# Tuning a nanobody to a charged, helical site on a DUF2795 protein

A binder at this site must cover exposed hydrophobic side chains while satisfying the charges between them. The target, a DUF2795 domain-containing protein from Micromonosporaceae, presents helices on which valines and aromatic rings lie beside arginines and acidic residues, next to a glycine-rich tail.

Target sequence: MDTVTRSELVDHIEFAFATGAVTKADLLAAAAASNARPQVVVAVQQLPDQTFATVRDLWRHLADMPIGG

Starting nanobody (VHH): QVQLQESGGGLVQAGGSLRLSCTTSGFISSLHAISWFRQAPGEEREFVGAISLKYGIKDYADSVKGRFTISRDNAKNTFYLQMNSLKTEDTAVYYCAAFLYYYTDNPEEVDYWGQGTQVTVSS

Here is the predicted structure of the unmutated complex.
Amino acid sequence: MDTVTRSELVDHIEFAFATGAVTKADLLAAAAASNARPQVVVAVQQLPDQTFATVRDLWRHLADMPIGG
Amino acid sequence: QVQLQESGGGLVQAGGSLRLSCTTSGFISSLHAISWFRQAPGEEREFVGAISLKYGIKDYADSVKGRFTISRDNAKNTFYLQMNSLKTEDTAVYYCAAFLYYYTDNPEEVDYWGQGTQVTVSS
């Protein structure tokens, strides 16, 4: 099973933060728009239903996700 | 590898402004983000802000939001920290930092550090 990394995640969803804070739905839309692997979409789905002010706010919810590289 | 060199530090009165520069060299195309951290005497390094390089997304610590602005001069591979409305609490050594993969506010995850530049805000 291919592991999702923090590097892969940000490649697909970081651009959503360009206009400011985003919701989980915004992140799912960003993953879809960037053609993310299903595993990336699943990782985003496990985030809580809340608003995220910056990408830095994601990491406390993804503690087991490896850095990547 | 990447080299970072800060400049522009100095003494400034409270309420004043100062602009720091970070000149980057080496394999800068490999970087995800450039950020600024600061360290006051006896304290840990503290996140100030970051700019991600692909989309130019800017992020700031709450303590500086609205007063500090990060910008990039693409032609010179130079990043700036514009500091306005300075307070004595902003006194610190300011470091330019680089992240290869994703940025955080944790200094232990920084991939490259500059040497730092002193900013002193007097009343």

Numbering is sequential along each chain, not by an antibody scheme. All structures and outcomes here are computed predictions, with nothing measured in a lab.

At the start, the binder's D59 and D105 form salt bridges with target R56. In CDR2, the binder's Y55 and I57 cover the target patch of E14, F15, F17 and A18. In CDR3, its Y101 to T104 spread over target W59, nearby helical residues and the tail. Each variant is made from, and compared with, the best design so far, called the working design.

## I57N and D59N

Do I57N and D59N strengthen binding? No, predicted binding gets much weaker.

Binder I57 covers target E14, F15, F17 and A18, while binder D59 hydrogen-bonds to target T54 and pairs with target R56. The asparagines remove both hydrophobic surface and a negative charge, and the variant cannot be placed reliably. Either loss could be responsible.

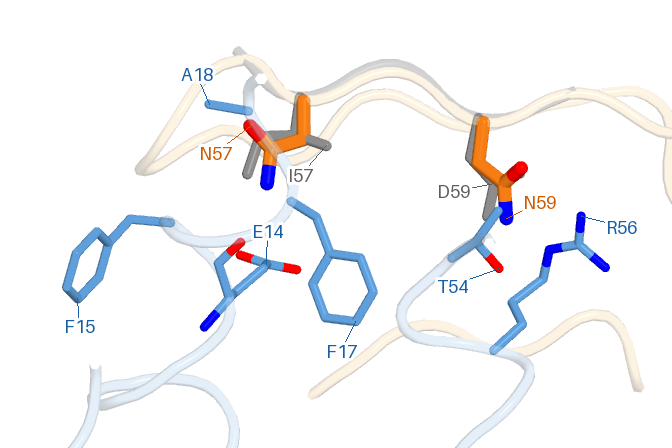
I57N and D59N laid onto the earlier pose, with old side chains gray, new ones orange, and target residues, including F17 and R56, blue. Dashes in these pictures mark polar contacts in a single prediction; some don't hold up in repeat predictions, and the text doesn't count them.

## Y101N and Y103V

Is Y101N with Y103V an upgrade over the working design? No, it is a predicted downgrade.

Binder N101 keeps target I67 and trades target G69 for a hydrogen bond to target S7. Binder V103 no longer reaches target V55. New contacts from binder S52 and Y55 to target E14 apparently cannot make up for the missing rings.

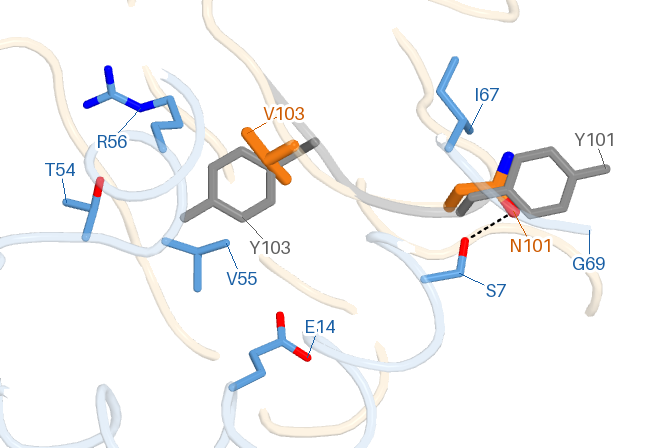
Y101N and Y103V near target S7, V55, R56 and I67.

## T104S

Does binding rise after T104S? Yes, it is predicted to rise sharply, and S104 enters the working design.

Binder T104 rests against target W59, whereas serine, a methyl group smaller, only grazes target R56 and W59. The contacts alone do not explain the gain, though the methyl may crowd this spot.

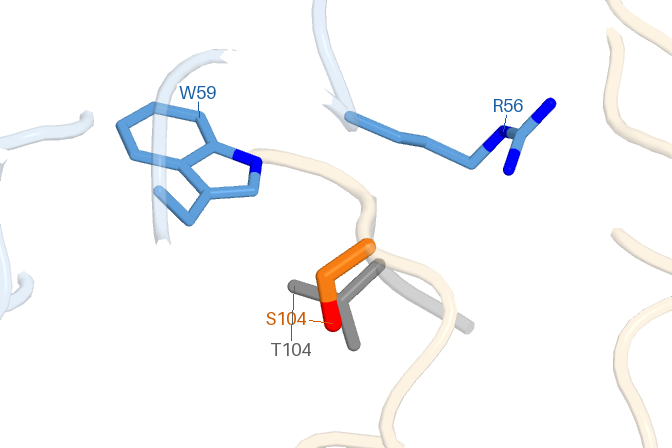
T104S beside target R56 and W59.

## Y103Q

Does Y103Q make this a weaker binder? Yes, a much weaker one in the prediction.

Like the tyrosine, binder Q103 lies against target V55 and R56 and makes a backbone hydrogen bond to target W59. Unchanged partners leave the drop unexplained, although a broad, rigid ring may cover them better than a flexible amide.

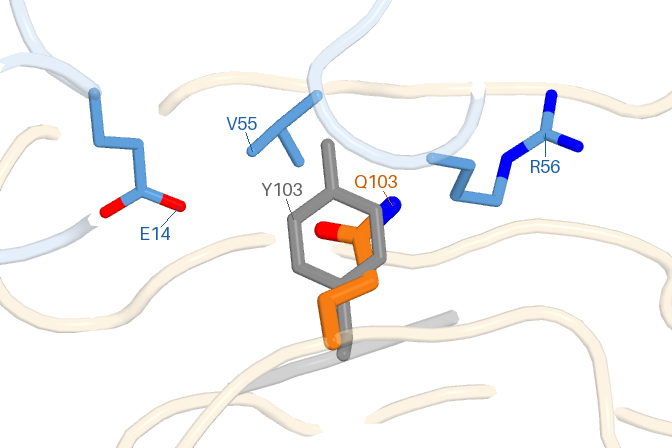
Y103Q beside target V55 and R56.

## Y102F and S104T

Do Y102F and S104T strengthen binding? No, modelled binding gets weaker.

Binder F102 stays against target R6, V10, W59 and I67 but lacks the hydroxyl that bonds to that arginine. Binder T104 returns to target W59. Undoing the helpful serine could explain the decline without any cost from phenylalanine.

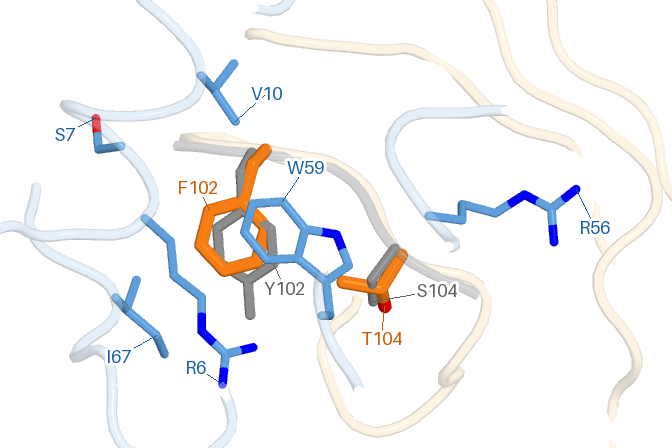
Y102F and S104T among target R6, V10, W59 and I67.

## I57V and L100K

Is I57V with L100K an upgrade? Yes, it is a predicted upgrade, and both mutations are carried forward.

Binder I57 by now touches only target E14 and A18, and the smaller, still hydrophobic valine also meets target F17. Binder position 100, in CDR3, makes no lasting target contact before or after. Neither mutation can be credited alone.

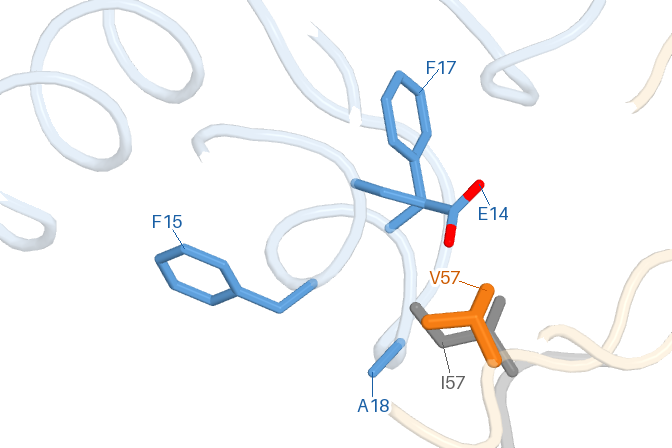
I57V near target E14, F17 and A18.

## D59K and Y102F

Does binding rise after D59K and Y102F? No, computed binding falls steeply, leaving no dependable model of the complex.

Binder K59 puts a positive charge where aspartate pairs with target R56, and binder F102 lacks the hydroxyl that bonds to target R6. Losing the salt bridge is a plausible cause, though the pair does not isolate it.

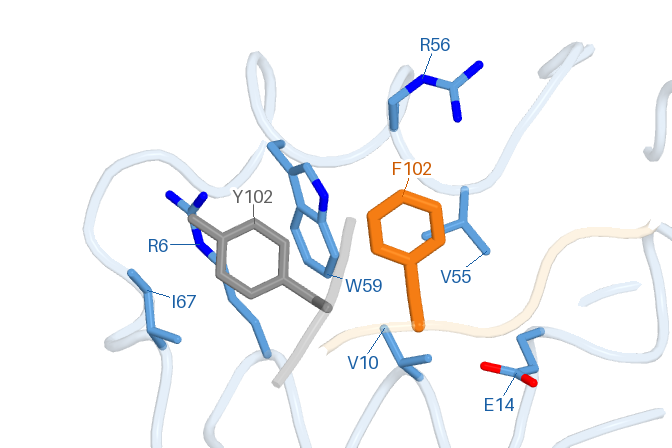
Y102F with target R6, V10, W59 and I67.

## D59S

Does D59S make the nanobody a weaker binder? Yes, it is predicted to be far weaker, and its placement becomes uncertain.

Serine is short and neutral, so it cannot reproduce the salt bridge to target R56 and may not reach target T54. This single mutation points directly to the importance of binder D59.

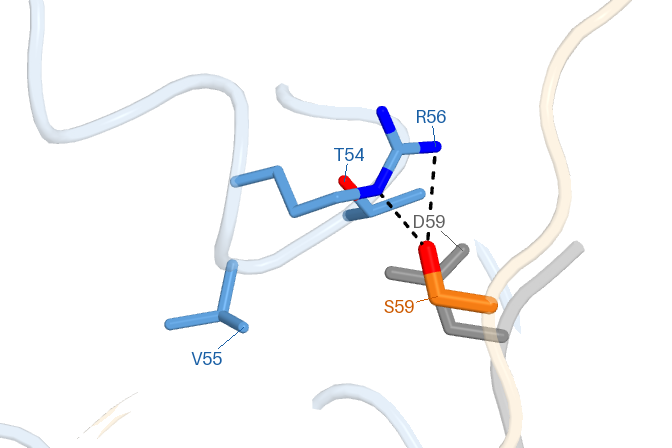
D59S near target T54, V55 and R56.

## Y101N and Y102G

Do Y101N and Y102G strengthen binding? No, predicted binding gets weaker.

Binder G102 only skims target R6, S7, V10 and W59. Binder N101 hydrogen-bonds to target S7 and the backbone of target G69, while binder E109 gains a salt bridge to target R6 and contact with target I67. These additions seem not to repay the lost aromatic packing.

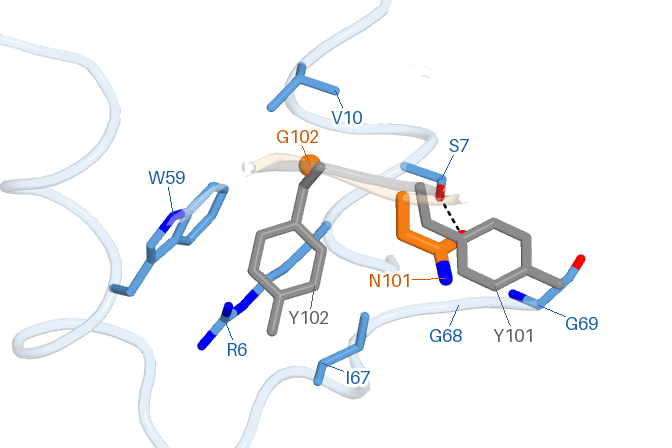
Y101N and Y102G among target R6, S7, W59 and G69.

## Y101L and Y102E

Is Y101L with Y102E an upgrade? No, it is a large predicted downgrade, with no trustworthy binding arrangement.

Binder L101 replaces the ring lying along the target's tail, I67 to G69. Binder E102 brings a charge to the position facing target V10 and W59. Burying a carboxylate there is probably costly even with target R6 nearby, though the leucine may contribute too.

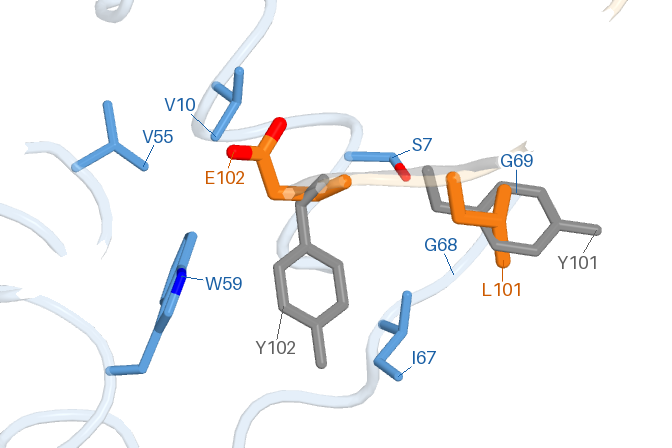
Y101L and Y102E near target V10, W59 and I67.

## Y101W

Does binding rise after Y101W? No, predicted binding stays about flat, and the working design keeps Y101.

Binder W101 retains target I67 and G69 and exchanges target G68 for target S7. The tail appears to accept a larger ring without rewarding it.

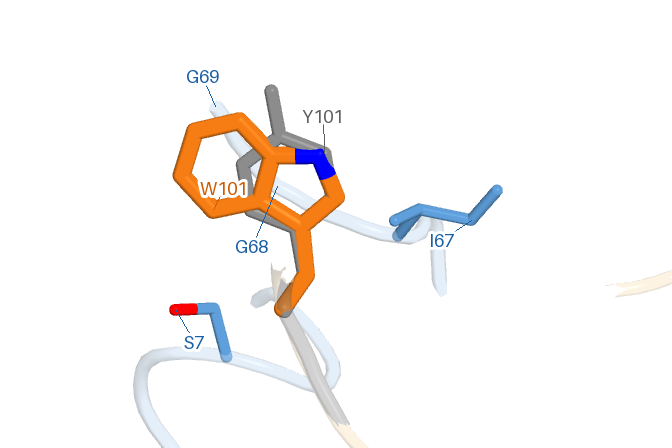
Y101W beside target S7, I67, G68 and G69.

## Y102I and P107T

Do Y102I and P107T make this a weaker binder? No, it is in fact predicted to be stronger, and both join the working design.

Binder I102 keeps target R6, V10 and W59, giving up the hydrogen bond to the arginine and the contact with target I67, which binder E109 picks up. Binder D105 loses its packing against target R56 but keeps the salt bridge. Hydrophobic bulk thus seems sufficient at binder position 102. Binder position 107 has no persistent target contact, but removing its proline could reshape CDR3, so the credit cannot be assigned.

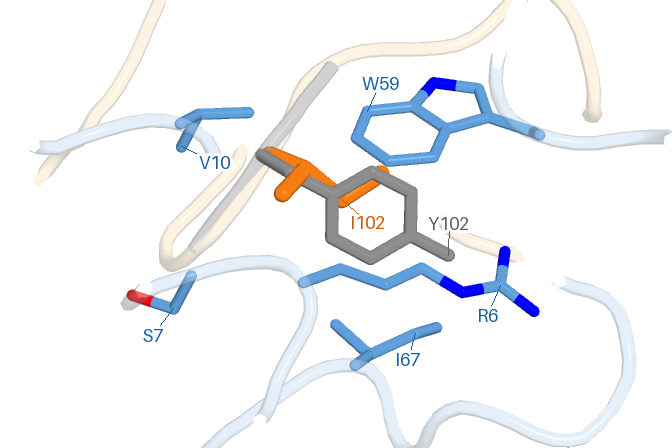
Y102I against target R6, V10 and W59.

## D59Q and D105Y

Do D59Q and D105Y strengthen binding? No, modelled binding gets much weaker, and no convincing complex emerges.

Both binder aspartates form salt bridges with target R56, and both replacements are neutral. The arginine presumably suffers from losing its countercharges. Since D59S alone is so damaging, the separate worth of D105 remains unknown.

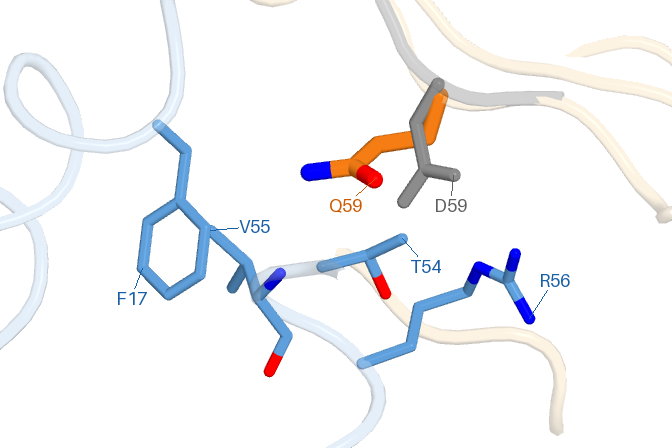
D59Q laid onto the earlier pose, near target T54, V55 and R56.

## V57I and I102Y

Is V57I with I102Y an upgrade? No, it is a computed downgrade.

Binder I57 adds target F15. Binder Y102 regains target I67 and its hydrogen bond to target R6, while binder E109 leaves target I67. The added contacts do not explain a decline, but at least one of the smaller side chains presumably fits better.

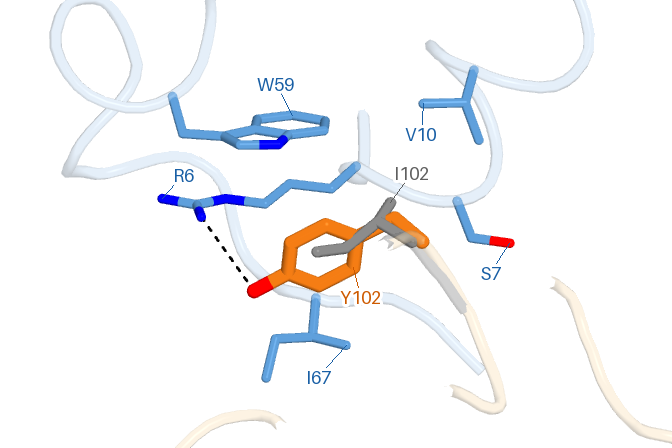
I102Y among target R6, V10, W59 and I67.

## Y101T and E109S

Does binding rise after Y101T and E109S? No, it is predicted to fall a long way.

Binder T101 keeps target I67 and G69 but loses target S7 and G68, and binder S109 scarcely reaches target I67. Farther off, binder H32 loses its hydrogen bond to target E14, and binder Y103 loses target V55 and its backbone bond to target W59. Shortening these side chains may unsettle the whole interface.

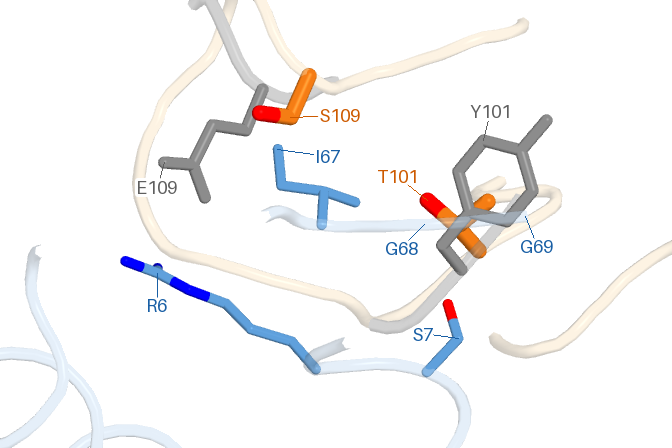
Y101T and E109S near target S7, I67, G68 and G69.

## Y55Q

Does Y55Q make this a weaker binder? No, it is predicted to be roughly equivalent, and Y55 stays.

Both binder residues lean on target F15, and the hydrogen bond moves from the backbone of target D11 to that of target F15. The exchange appears even.

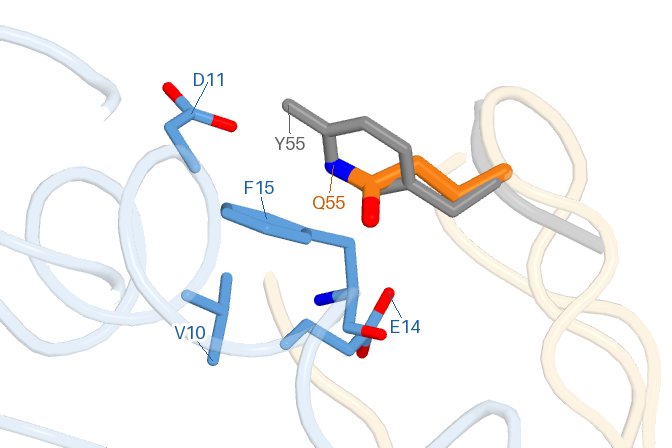
Y55Q beside target D11, E14 and F15.

## What this target wants from a binder

The best design overall carries I57V, L100K, Y102I, T104S and P107T. It has a confidently modelled interface and is predicted to bind far better than the start.

Final sequence: QVQLQESGGGLVQAGGSLRLSCTTSGFISSLHAISWFRQAPGEEREFVGAISLKYGVKDYADSVKGRFTISRDNAKNTFYLQMNSLKTEDTAVYYCAAFKYIYSDNTEEVDYWGQGTQVTVSS

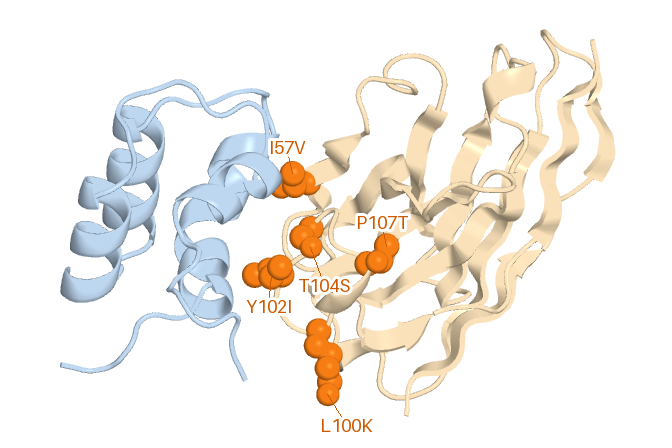
The whole final complex, with the target pale blue, the binder pale orange, and side chains that differ from the start as orange spheres.

The predictions favor aspartate at binder position 59, facing target T54 and R56, with binder F47, Y60 and D105 also surrounding that arginine. In the binder's CDR3 they favor an aromatic ring at 101 along the target's tail, hydrophobic bulk at 102 against target V10 and W59, tyrosine at 103 over target V55 and R56, and serine at 104, the only gain traced to a single mutation. In CDR2, a compact hydrophobic residue appears to suit position 57, while 55 accepts tyrosine or glutamine.

They disfavor every tested replacement of binder D59, as well as glutamine at 103 and threonine at 104. On the less direct evidence of paired mutations, they also disfavor glycine or glutamate at binder position 102 and non-aromatic residues at 101. Extra hydrogen bonds alone are a poor guide to predicted binding at this site.